Engineer: The target is a putative CobE protein from Alphaproteobacteria: MIAIGLGCRKTCPCDDIVLLVHACLRDAALTSAPAGLFTIDEKREETGLIEAAAKLGLPLAFLDRATLAKAAPRAKTRSERVQSLFNLPSIAETAALAGAGEDSHLLLPRIARGFATCAIAESLS

The starting binder is a nanobody, numbered sequentially along its chain: QLQLVESGGGLVQAGGSMRLSCAASRNIADVSMGWHRQAPGKQRELVAKISDIYIHYADSVKGRFTISRDNTKNTVYLQMNSLKVEDTAVYYCAAFNYITLEPYWGQGTQVTVSS

In silico complex, binder last:
């Protein structure tokens, strides 16, 4: 199972998220479709994320901090801003790992462009 | 719609070499491609994958297999050297358009490595 994790700052434009997801999918060299987009509950009102999911044709799931925190030991990137605000090393990486499953690993560590971040994880089983 | 046609499979003795080809029906510029395999009674597993600038191999084939891509022929190749009996499987070409998010699979080609 392949999961895309997303982070964004307030009012991130939809098109920036779509472009970043396309670039990350290319860089991960996927040969099968991702199952969906995953992010933190606090992002539920970011219309850019909702609109990007619709344009990409992928489901969008919102995960709570406790769920993301379980994936934190498997994250590779640490953002001081995200750690200060959410007590997580990375929203994008922990959301991808949690979305893919408990035995998941990163296919693509966090990439940031403008106000958006993206990571990709897969579960081997 | 993208169609994938594999060729090059067959029977080979252990220690031998074989080259698989996967021809795509149209331009592969926005497409990642790769090879998966499924041995009898086992789950399908990734062998190798390639995009414009990235190549990855499964640990079990590193140093023995080489994936390459010819965009002018819309074709991906898998050169398999130092073949082992455990490489026996059906090999599937896979493609993913990372703009449209559409996956594609070939029909598969049998590779049999005899001892």
């Amino acid at each position: 199972m392949i999961a895309i994790g997303l982070g964004c700052r307030k009012t991130c434009p939809c098109d920036d998220i779509v472009l970043l997801v396309h670039a990350c999918l290319r860089d991960a060299a996927l040969t099968s479709a991702p199952a969906g987009l995953f992010t933190i509950d606090e992002k539920r009102e970011e219309t850019g994320l909702i609109e990007a999911a619709a344009k990409l044709g992928l489901p969008l799931a919102f995960l709570d901090r406790a769920t993301l925190a379980k994936a934190a030991p498997r994250a590779k990137t640490r953002s001081e801003r995200v750690q200060s605000l959410f007590n997580l090393p990375s929203i994008a990486e922990t959301a991808a790992l949690a979305g893919a499953g408990e035995d998941s690993h990163l296919l693509l560590p966090r990439i940031a462009r403008g106000f958006a971040t993206c990571a990709i994880a897969e579960s081997l089983s | 719609q993208l169609q994938l046609v594999e060729s090059g499979g067959g029977l080979v003795q252990a220690g031998g070499s074989m080259r698989l080809s996967c021809a795509a029906s149209r331009n592969i510029a926005d497409v990642s491609m790769g090879w998966h395999r499924q041995a009898p009674g086992k789950q399908r597993e990734l062998v190798a994958k390639i995009s414009d600038i990235y190549i990855h191999y499964a640990d079990s084939v590193k140093g023995r297999f080489t994936i390459s891509r010819d965009n002018t022929k819309n074709t991906v190749y898998l050169q398999m050297n130092s073949l082992k009996v455990e490489d026996t499987a059906v090999y599937y070409c896979a493609a993913f358009n990372y703009i449209t998010l559409e996956p594609y699979w070939g029909q598969g080609t049998q590779v049999t490595v005899s001892s």

Analyst: Every structure and binding outcome here is computed, and none is measured.

Engineer: What is the verdict on p.Ser32Met in the binder's CDR1?

Analyst: Very unfavourable; predicted binding drops sharply. Binder Ser32 rests against Ala29 in a target loop, and with methionine there is no reliable bound arrangement. The longer side chain probably lacks room.

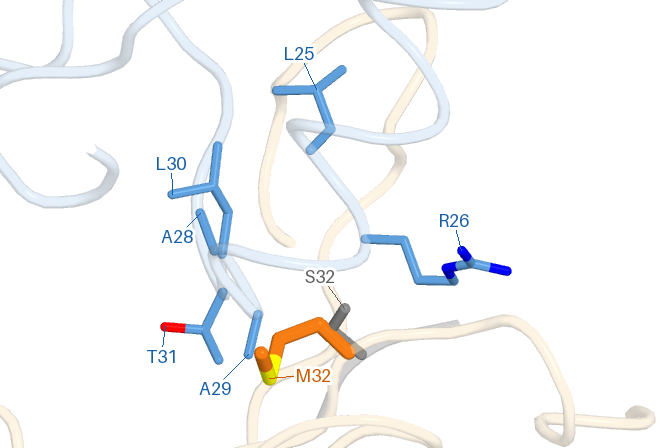
Binder p.Ser32Met is overlaid on the earlier pose near target Ala29 and Leu30, with the old side chain gray, the new one orange and target residues blue. Each close-up shows one of several predicted models, with close polar atoms joined by dashes; the text counts only contacts that most of the models share.

Engineer: What does p.Ile99Leu in CDR3 do to the strength of the complex?

Analyst: Nothing notable is predicted, so the starting design remains the current lead. Both residues lie against His22 in a target helix and hydrogen-bond to it through their backbone. These equally sized hydrophobic side chains seem interchangeable here.

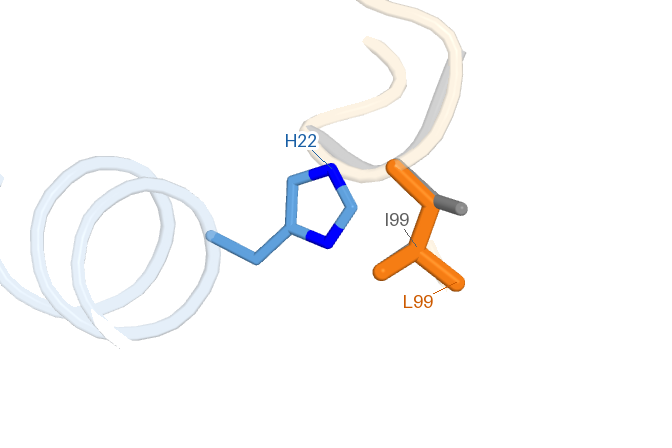
Binder p.Ile99Leu is shown beside target His22.

Engineer: Can the CDR2 variant p.Tyr54Glu out-bind the current lead?

Analyst: No, it ties in the predictions and is set aside. Binder position 54 trades contact with target Ala29 for Asp27, while binder Ile53 gains contact with target Arg26. The rearrangement brings no apparent net benefit.

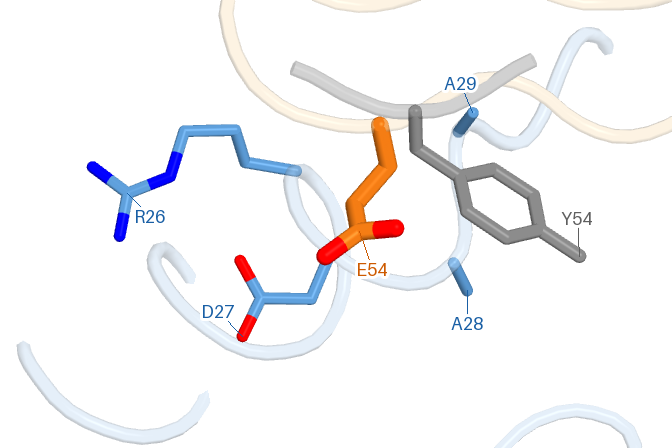
Binder p.Tyr54Glu appears with target Arg26, Asp27 and Ala29.

Engineer: Does p.Asp30Asn in CDR1 give the target a stronger partner?

Analyst: Yes, a stronger one is predicted, and it becomes the current lead. The mutation removes a negative charge with little change in shape. Neither residue touches the target consistently, so the contacts do not explain the gain.

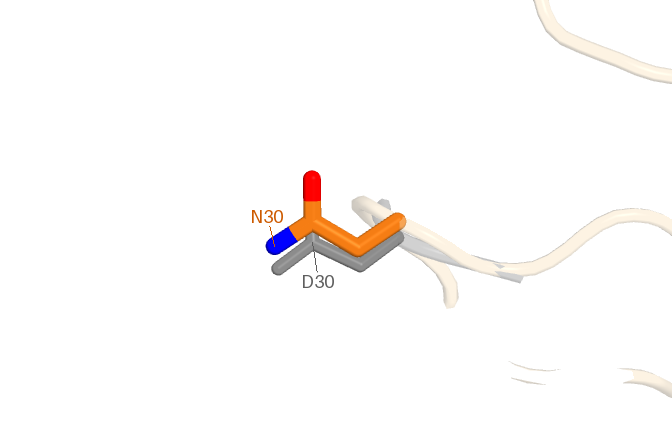
Binder p.Asp30Asn is shown with no target residue close enough to draw.

Engineer: What happens to affinity when p.Ile50Val is introduced into CDR2?

Analyst: Predicted affinity rises, and Val50 joins Asn30 in the current lead. Valine is one carbon smaller, but both residues only graze target Ala29, leaving the cause unclear.

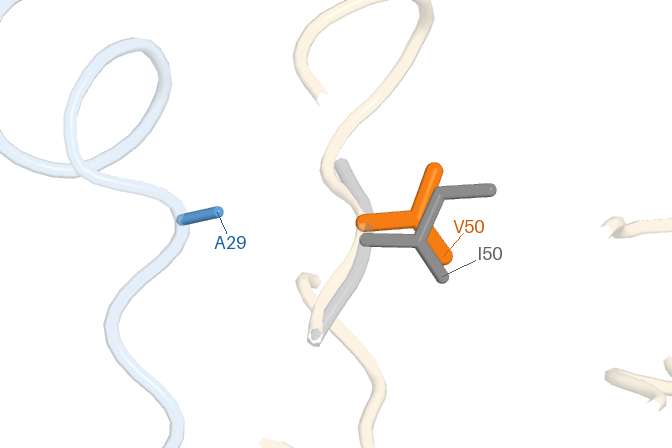
Binder p.Ile50Val is shown near target Ala29.

Engineer: What would you anticipate from p.Tyr98Thr in CDR3?

Analyst: A steep decline in predicted binding. Binder Tyr98 lies against Leu25 and Arg26 on the target helix, whereas the threonine variant has no dependable placement. Threonine probably cannot replace the ring's broad packing surface.

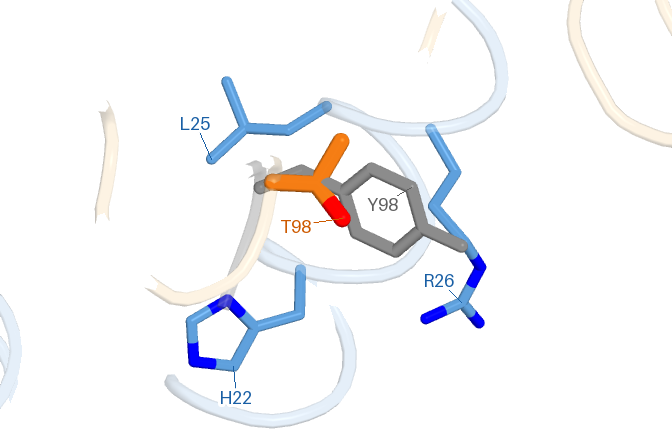
Binder p.Tyr98Thr appears with target His22, Leu25 and Arg26.

Engineer: How would you judge p.Phe96Asn, also in CDR3?

Analyst: Strongly unfavourable; modelled binding falls a long way. Binder Phe96 covers the target stretch from Leu30 to Pro34, and with asparagine no convincing complex emerges. A small polar amide seems a poor substitute for that hydrophobic cover.

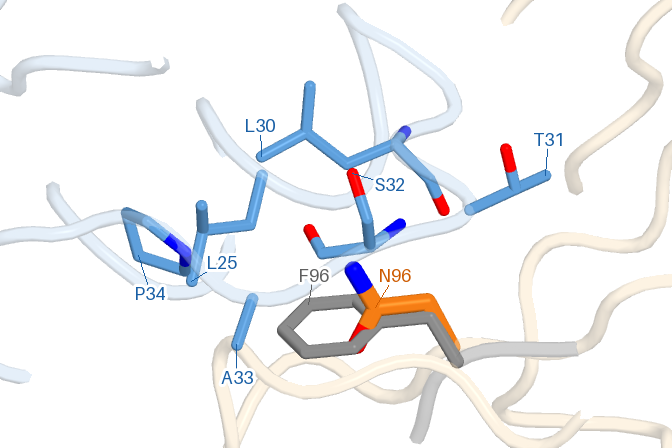
Binder p.Phe96Asn is overlaid on the earlier pose beside target Leu30 through Pro34.

Engineer: What does p.Val50Leu/p.Tyr54Gln in CDR2 do to the complex?

Analyst: It is predicted to weaken it. Binder position 50 still only brushes target Ala29. In the current lead, Tyr54 touches and hydrogen-bonds to target Asp27; glutamine keeps the contact and bonds to that residue's backbone, and binder Ile53 also reaches it. These contacts do not explain the loss, and this round cannot separate the two mutations.

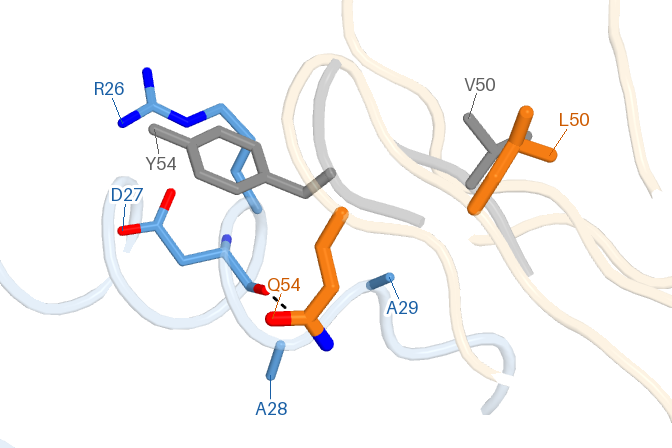
Binder p.Val50Leu/p.Tyr54Gln is shown with target Arg26 through Ala29.

Engineer: Can p.Ile99Ala in CDR3 out-bind the current lead?

Analyst: No, it falls far short in the predictions. Alanine hardly reaches target His22, and the backbone hydrogen bond disappears. Since leucine preserves both contacts, a larger side chain may help hold the backbone in bonding position.

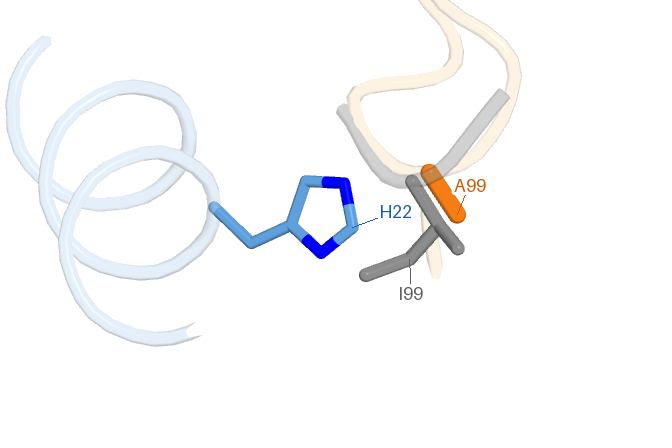
Binder p.Ile99Ala appears beside target His22.

Engineer: Does p.Ser32Val in CDR1 make a stronger partner?

Analyst: No, a much weaker one is expected. In the current lead, Ser32 touches target Ala29 and hydrogen-bonds to the backbone of target Leu30. Valine contacts target Arg26 and Ala29 but lacks that bond. Binder Ser51 also loses contact with target Ala29, and binder Ile99 its bond to target His22. As with methionine, added bulk may disturb the fit.

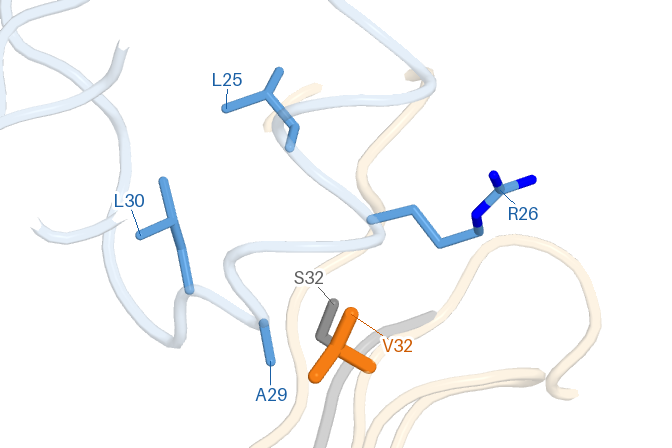
Binder p.Ser32Val is shown among target Arg26, Ala29 and Leu30.

Engineer: What happens to affinity with p.Ala29Ile/p.Phe96Leu, in the binder's CDR1 and CDR3?

Analyst: Computed affinity rises, and both mutations enter the current lead. Binder position 29 has no consistent target contact before or after. Binder Leu96 still covers target Leu30 through Ala33 but gives up Pro34, and binder Leu101 loses contact with target Leu25. An aromatic ring appears unnecessary at position 96, though neither mutation can be credited alone.

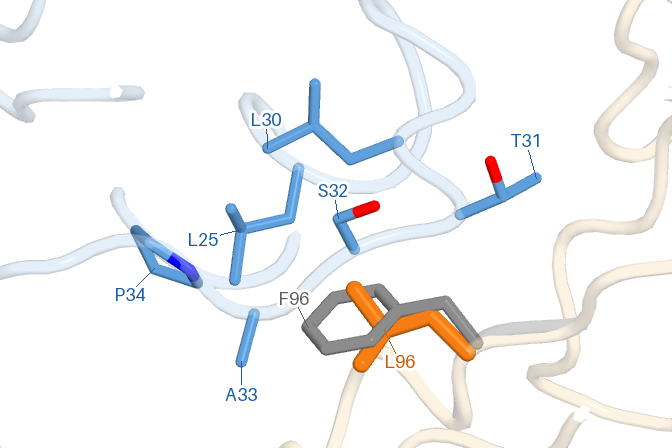
Binder p.Phe96Leu appears beside target Leu30 through Pro34.

Engineer: What would you expect from p.Lys49Val/p.Ile99Thr, in CDR2 and CDR3?

Analyst: A decline in predicted binding. Binder Lys49 hydrogen-bonds to the backbone of target Ala28; valine loses that bond, keeps contact with target Ala29 and adds Thr31. Binder Thr99 retains both interactions with target His22. Among other shifts, binder His56 loses its bond to the backbone of target Asp27, while binder Ser32 gains one to that of target Leu30. The lost bonds may matter, but either mutation could be responsible.

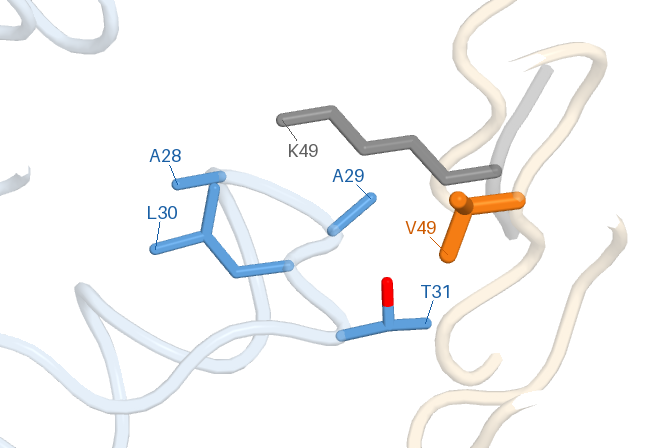
Binder p.Lys49Val is shown with target Ala28, Ala29 and Thr31.

Engineer: What verdict would you give p.Ser51His in CDR2?

Analyst: Very unfavourable; expected binding drops steeply. Binder Ser51 nestles against target Arg26 and Ala29, hydrogen-bonding to the backbone of Arg26. The histidine variant cannot be placed with confidence, plausibly because a ring does not fit so close to the target backbone.

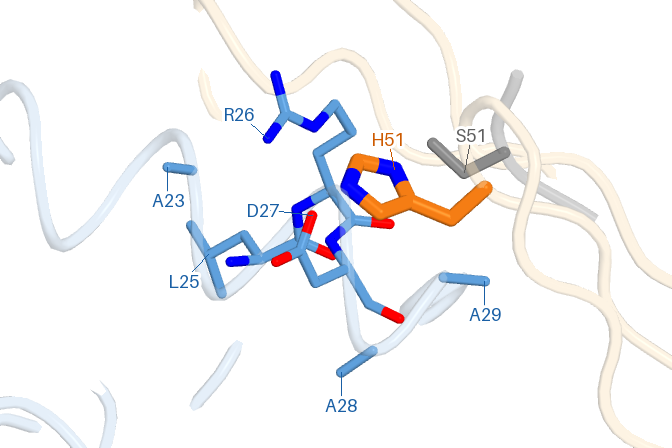
Binder p.Ser51His is overlaid on the earlier pose near target Arg26 and Ala29.

Engineer: How does neighbouring p.Asp52Leu affect the strength of the complex?

Analyst: It weakens the modelled complex. Binder Asp52 grazes target Arg26, whereas leucine makes no lasting contact, and binder Tyr54 loses its hydrogen bond to target Asp27. The aspartate may offer a charge attraction to the arginine that leucine cannot.

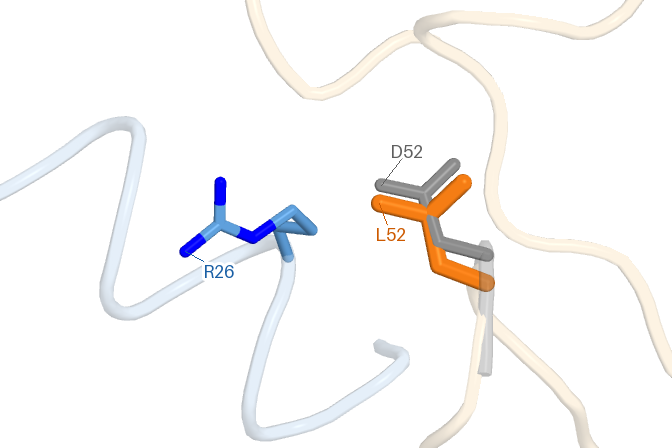
Binder p.Asp52Leu appears near target Arg26.

Engineer: Can p.Leu96Ser in CDR3 out-bind the current lead?

Analyst: No, it is predicted to fall far short. Leucine covers target Leu30 through Ala33, while serine leaves the binder without a trustworthy placement. Together with the asparagine result, this suggests the loop needs a sizeable hydrophobic partner.

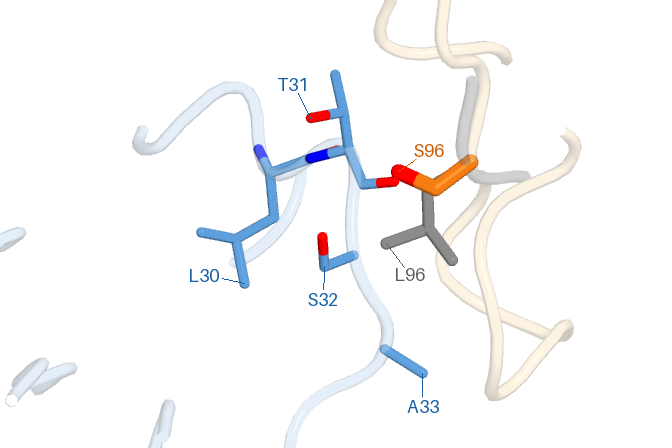
Binder p.Leu96Ser is overlaid on the earlier pose beside target Leu30 through Ala33.

Engineer: Does p.Ser32Ala/p.Ala94Leu, in CDR1 and CDR3, give the target a stronger partner?

Analyst: No, a far weaker one in the predictions. Binder position 32 still touches target Ala29, and position 94 goes from grazing target Thr31 to resting against it. However, binder Tyr54 loses contact with target Arg26, and binder Leu96 with target Ala33. The added leucine might wedge the surfaces apart, but this round isolates neither mutation.

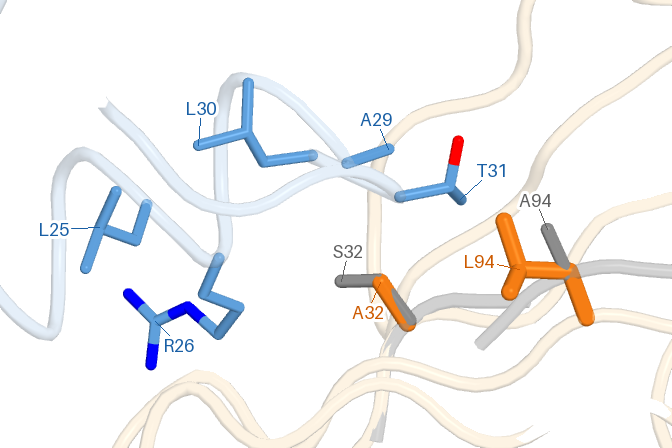
Binder p.Ser32Ala/p.Ala94Leu is shown with target Ala29, Leu30 and Thr31.

Engineer: What happens to affinity with p.Tyr54Asn in CDR2?

Analyst: Predicted affinity rises, and Asn54 joins the current lead. Tyrosine contacts target Arg26 and Asp27, hydrogen-bonding to the latter. Asparagine touches Asp27 and bonds to its backbone, while binder Ile53 gains contact with both target residues. The short amide may let CDR2 settle closer; in the variants with longer glutamate or glutamine, Ile53 gains only one of those contacts.

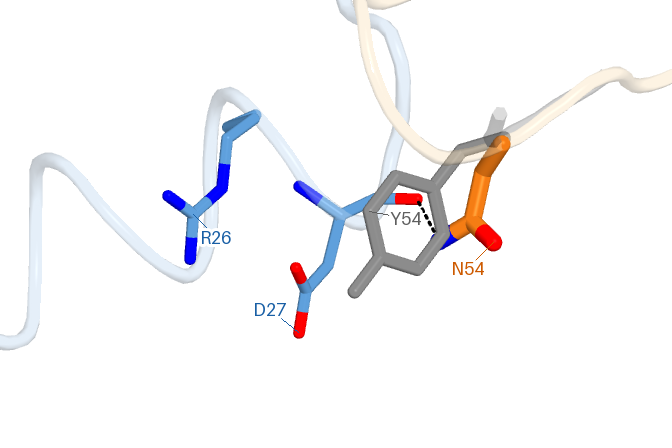
Binder p.Tyr54Asn appears beside target Arg26 and Asp27.

Engineer: What would you anticipate from p.Lys49Trp/p.Leu96Asn, in CDR2 and CDR3?

Analyst: A large decline in computed binding, with the binder shifting position. Binder residue 49 still touches target Ala29 but bonds to the backbone of target Arg26 instead of Ala28. Binder Asn96 only skims target Leu25, Ala28 and Leu30, and binder Ser51 loses its bond to target Arg26 and its contact with Ala29. This fits the earlier polar replacements at position 96, though tryptophan's share is unknown.

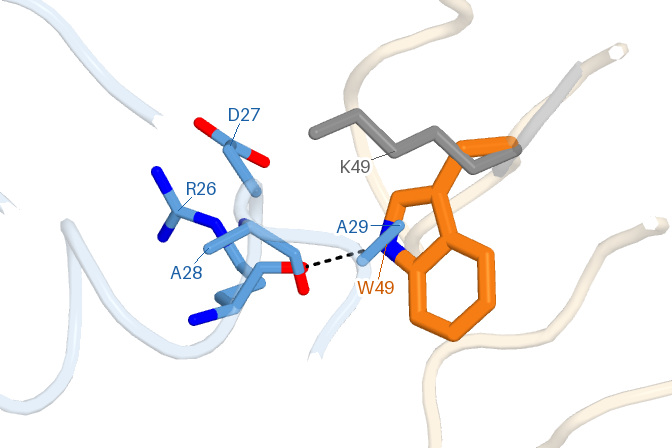
Binder p.Lys49Trp is shown near target Arg26 through Ala29, with the old binder overlaid on the new pose.

Engineer: What is the verdict on p.Leu101Phe in CDR3?

Analyst: Unfavourable; predicted binding goes down. Binder Leu101 meets a hydrophobic patch of target Leu25, Leu56 and Leu58. Phenylalanine keeps these and adds target His22 and Pro34, but binder Ile99 loses its backbone bond to His22. The ring may gain its contacts by crowding that bond.

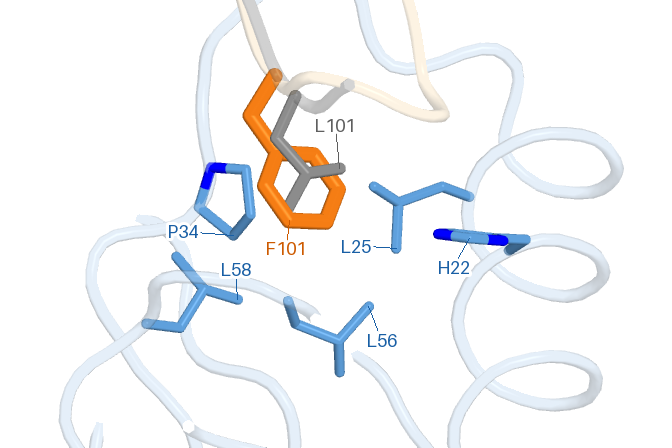
Binder p.Leu101Phe appears among target His22, Leu25, Pro34, Leu56 and Leu58.

Engineer: Which design ranks highest overall?

Analyst: The one carrying p.Ala29Ile/p.Asp30Asn/p.Ile50Val/p.Tyr54Asn/p.Phe96Leu. It is predicted to bind far better than the start, with a confidently modelled interface. Its sequence is: QLQLVESGGGLVQAGGSMRLSCAASRNIINVSMGWHRQAPGKQRELVAKVSDINIHYADSVKGRFTISRDNTKNTVYLQMNSLKVEDTAVYYCAALNYITLEPYWGQGTQVTVSS

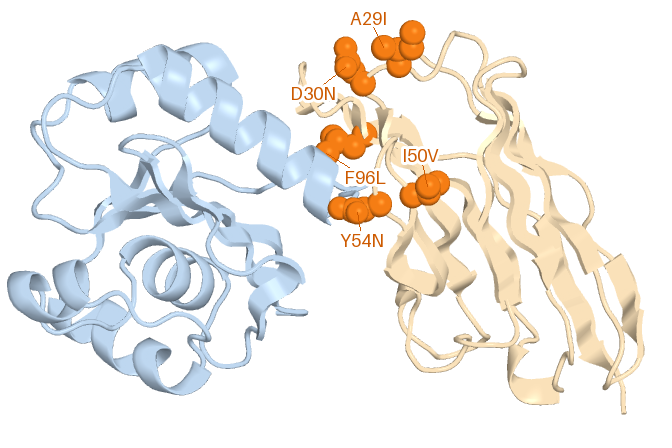
The whole final complex shows the target in pale blue and the binder in pale orange, with side chains that differ from the start as orange spheres.

Engineer: What does this target want from a binder?

Analyst: The predictions favour hydrophobic packing from CDR3: binder Leu96 over target Leu30 through Ala33, Tyr98 against target Leu25 and Arg26, isoleucine or leucine at 99 against target His22, and Leu101 on the target's leucine patch.

From CDR2 they favour hydrogen bonds to the target backbone: binder Lys49 to Ala28, Ser51 to Arg26, and Asn54 and His56 to Asp27, with binder Ile53 packing alongside and Asp52 retained. Binder Asn30 and Val50 also help, for reasons the contacts leave open.

They favour keeping serine at binder positions 32 and 51, where larger residues fare badly. They argue against small polar residues at 96 or 98, alanine at 99 and phenylalanine at 101, where extra contacts come with weaker predicted binding.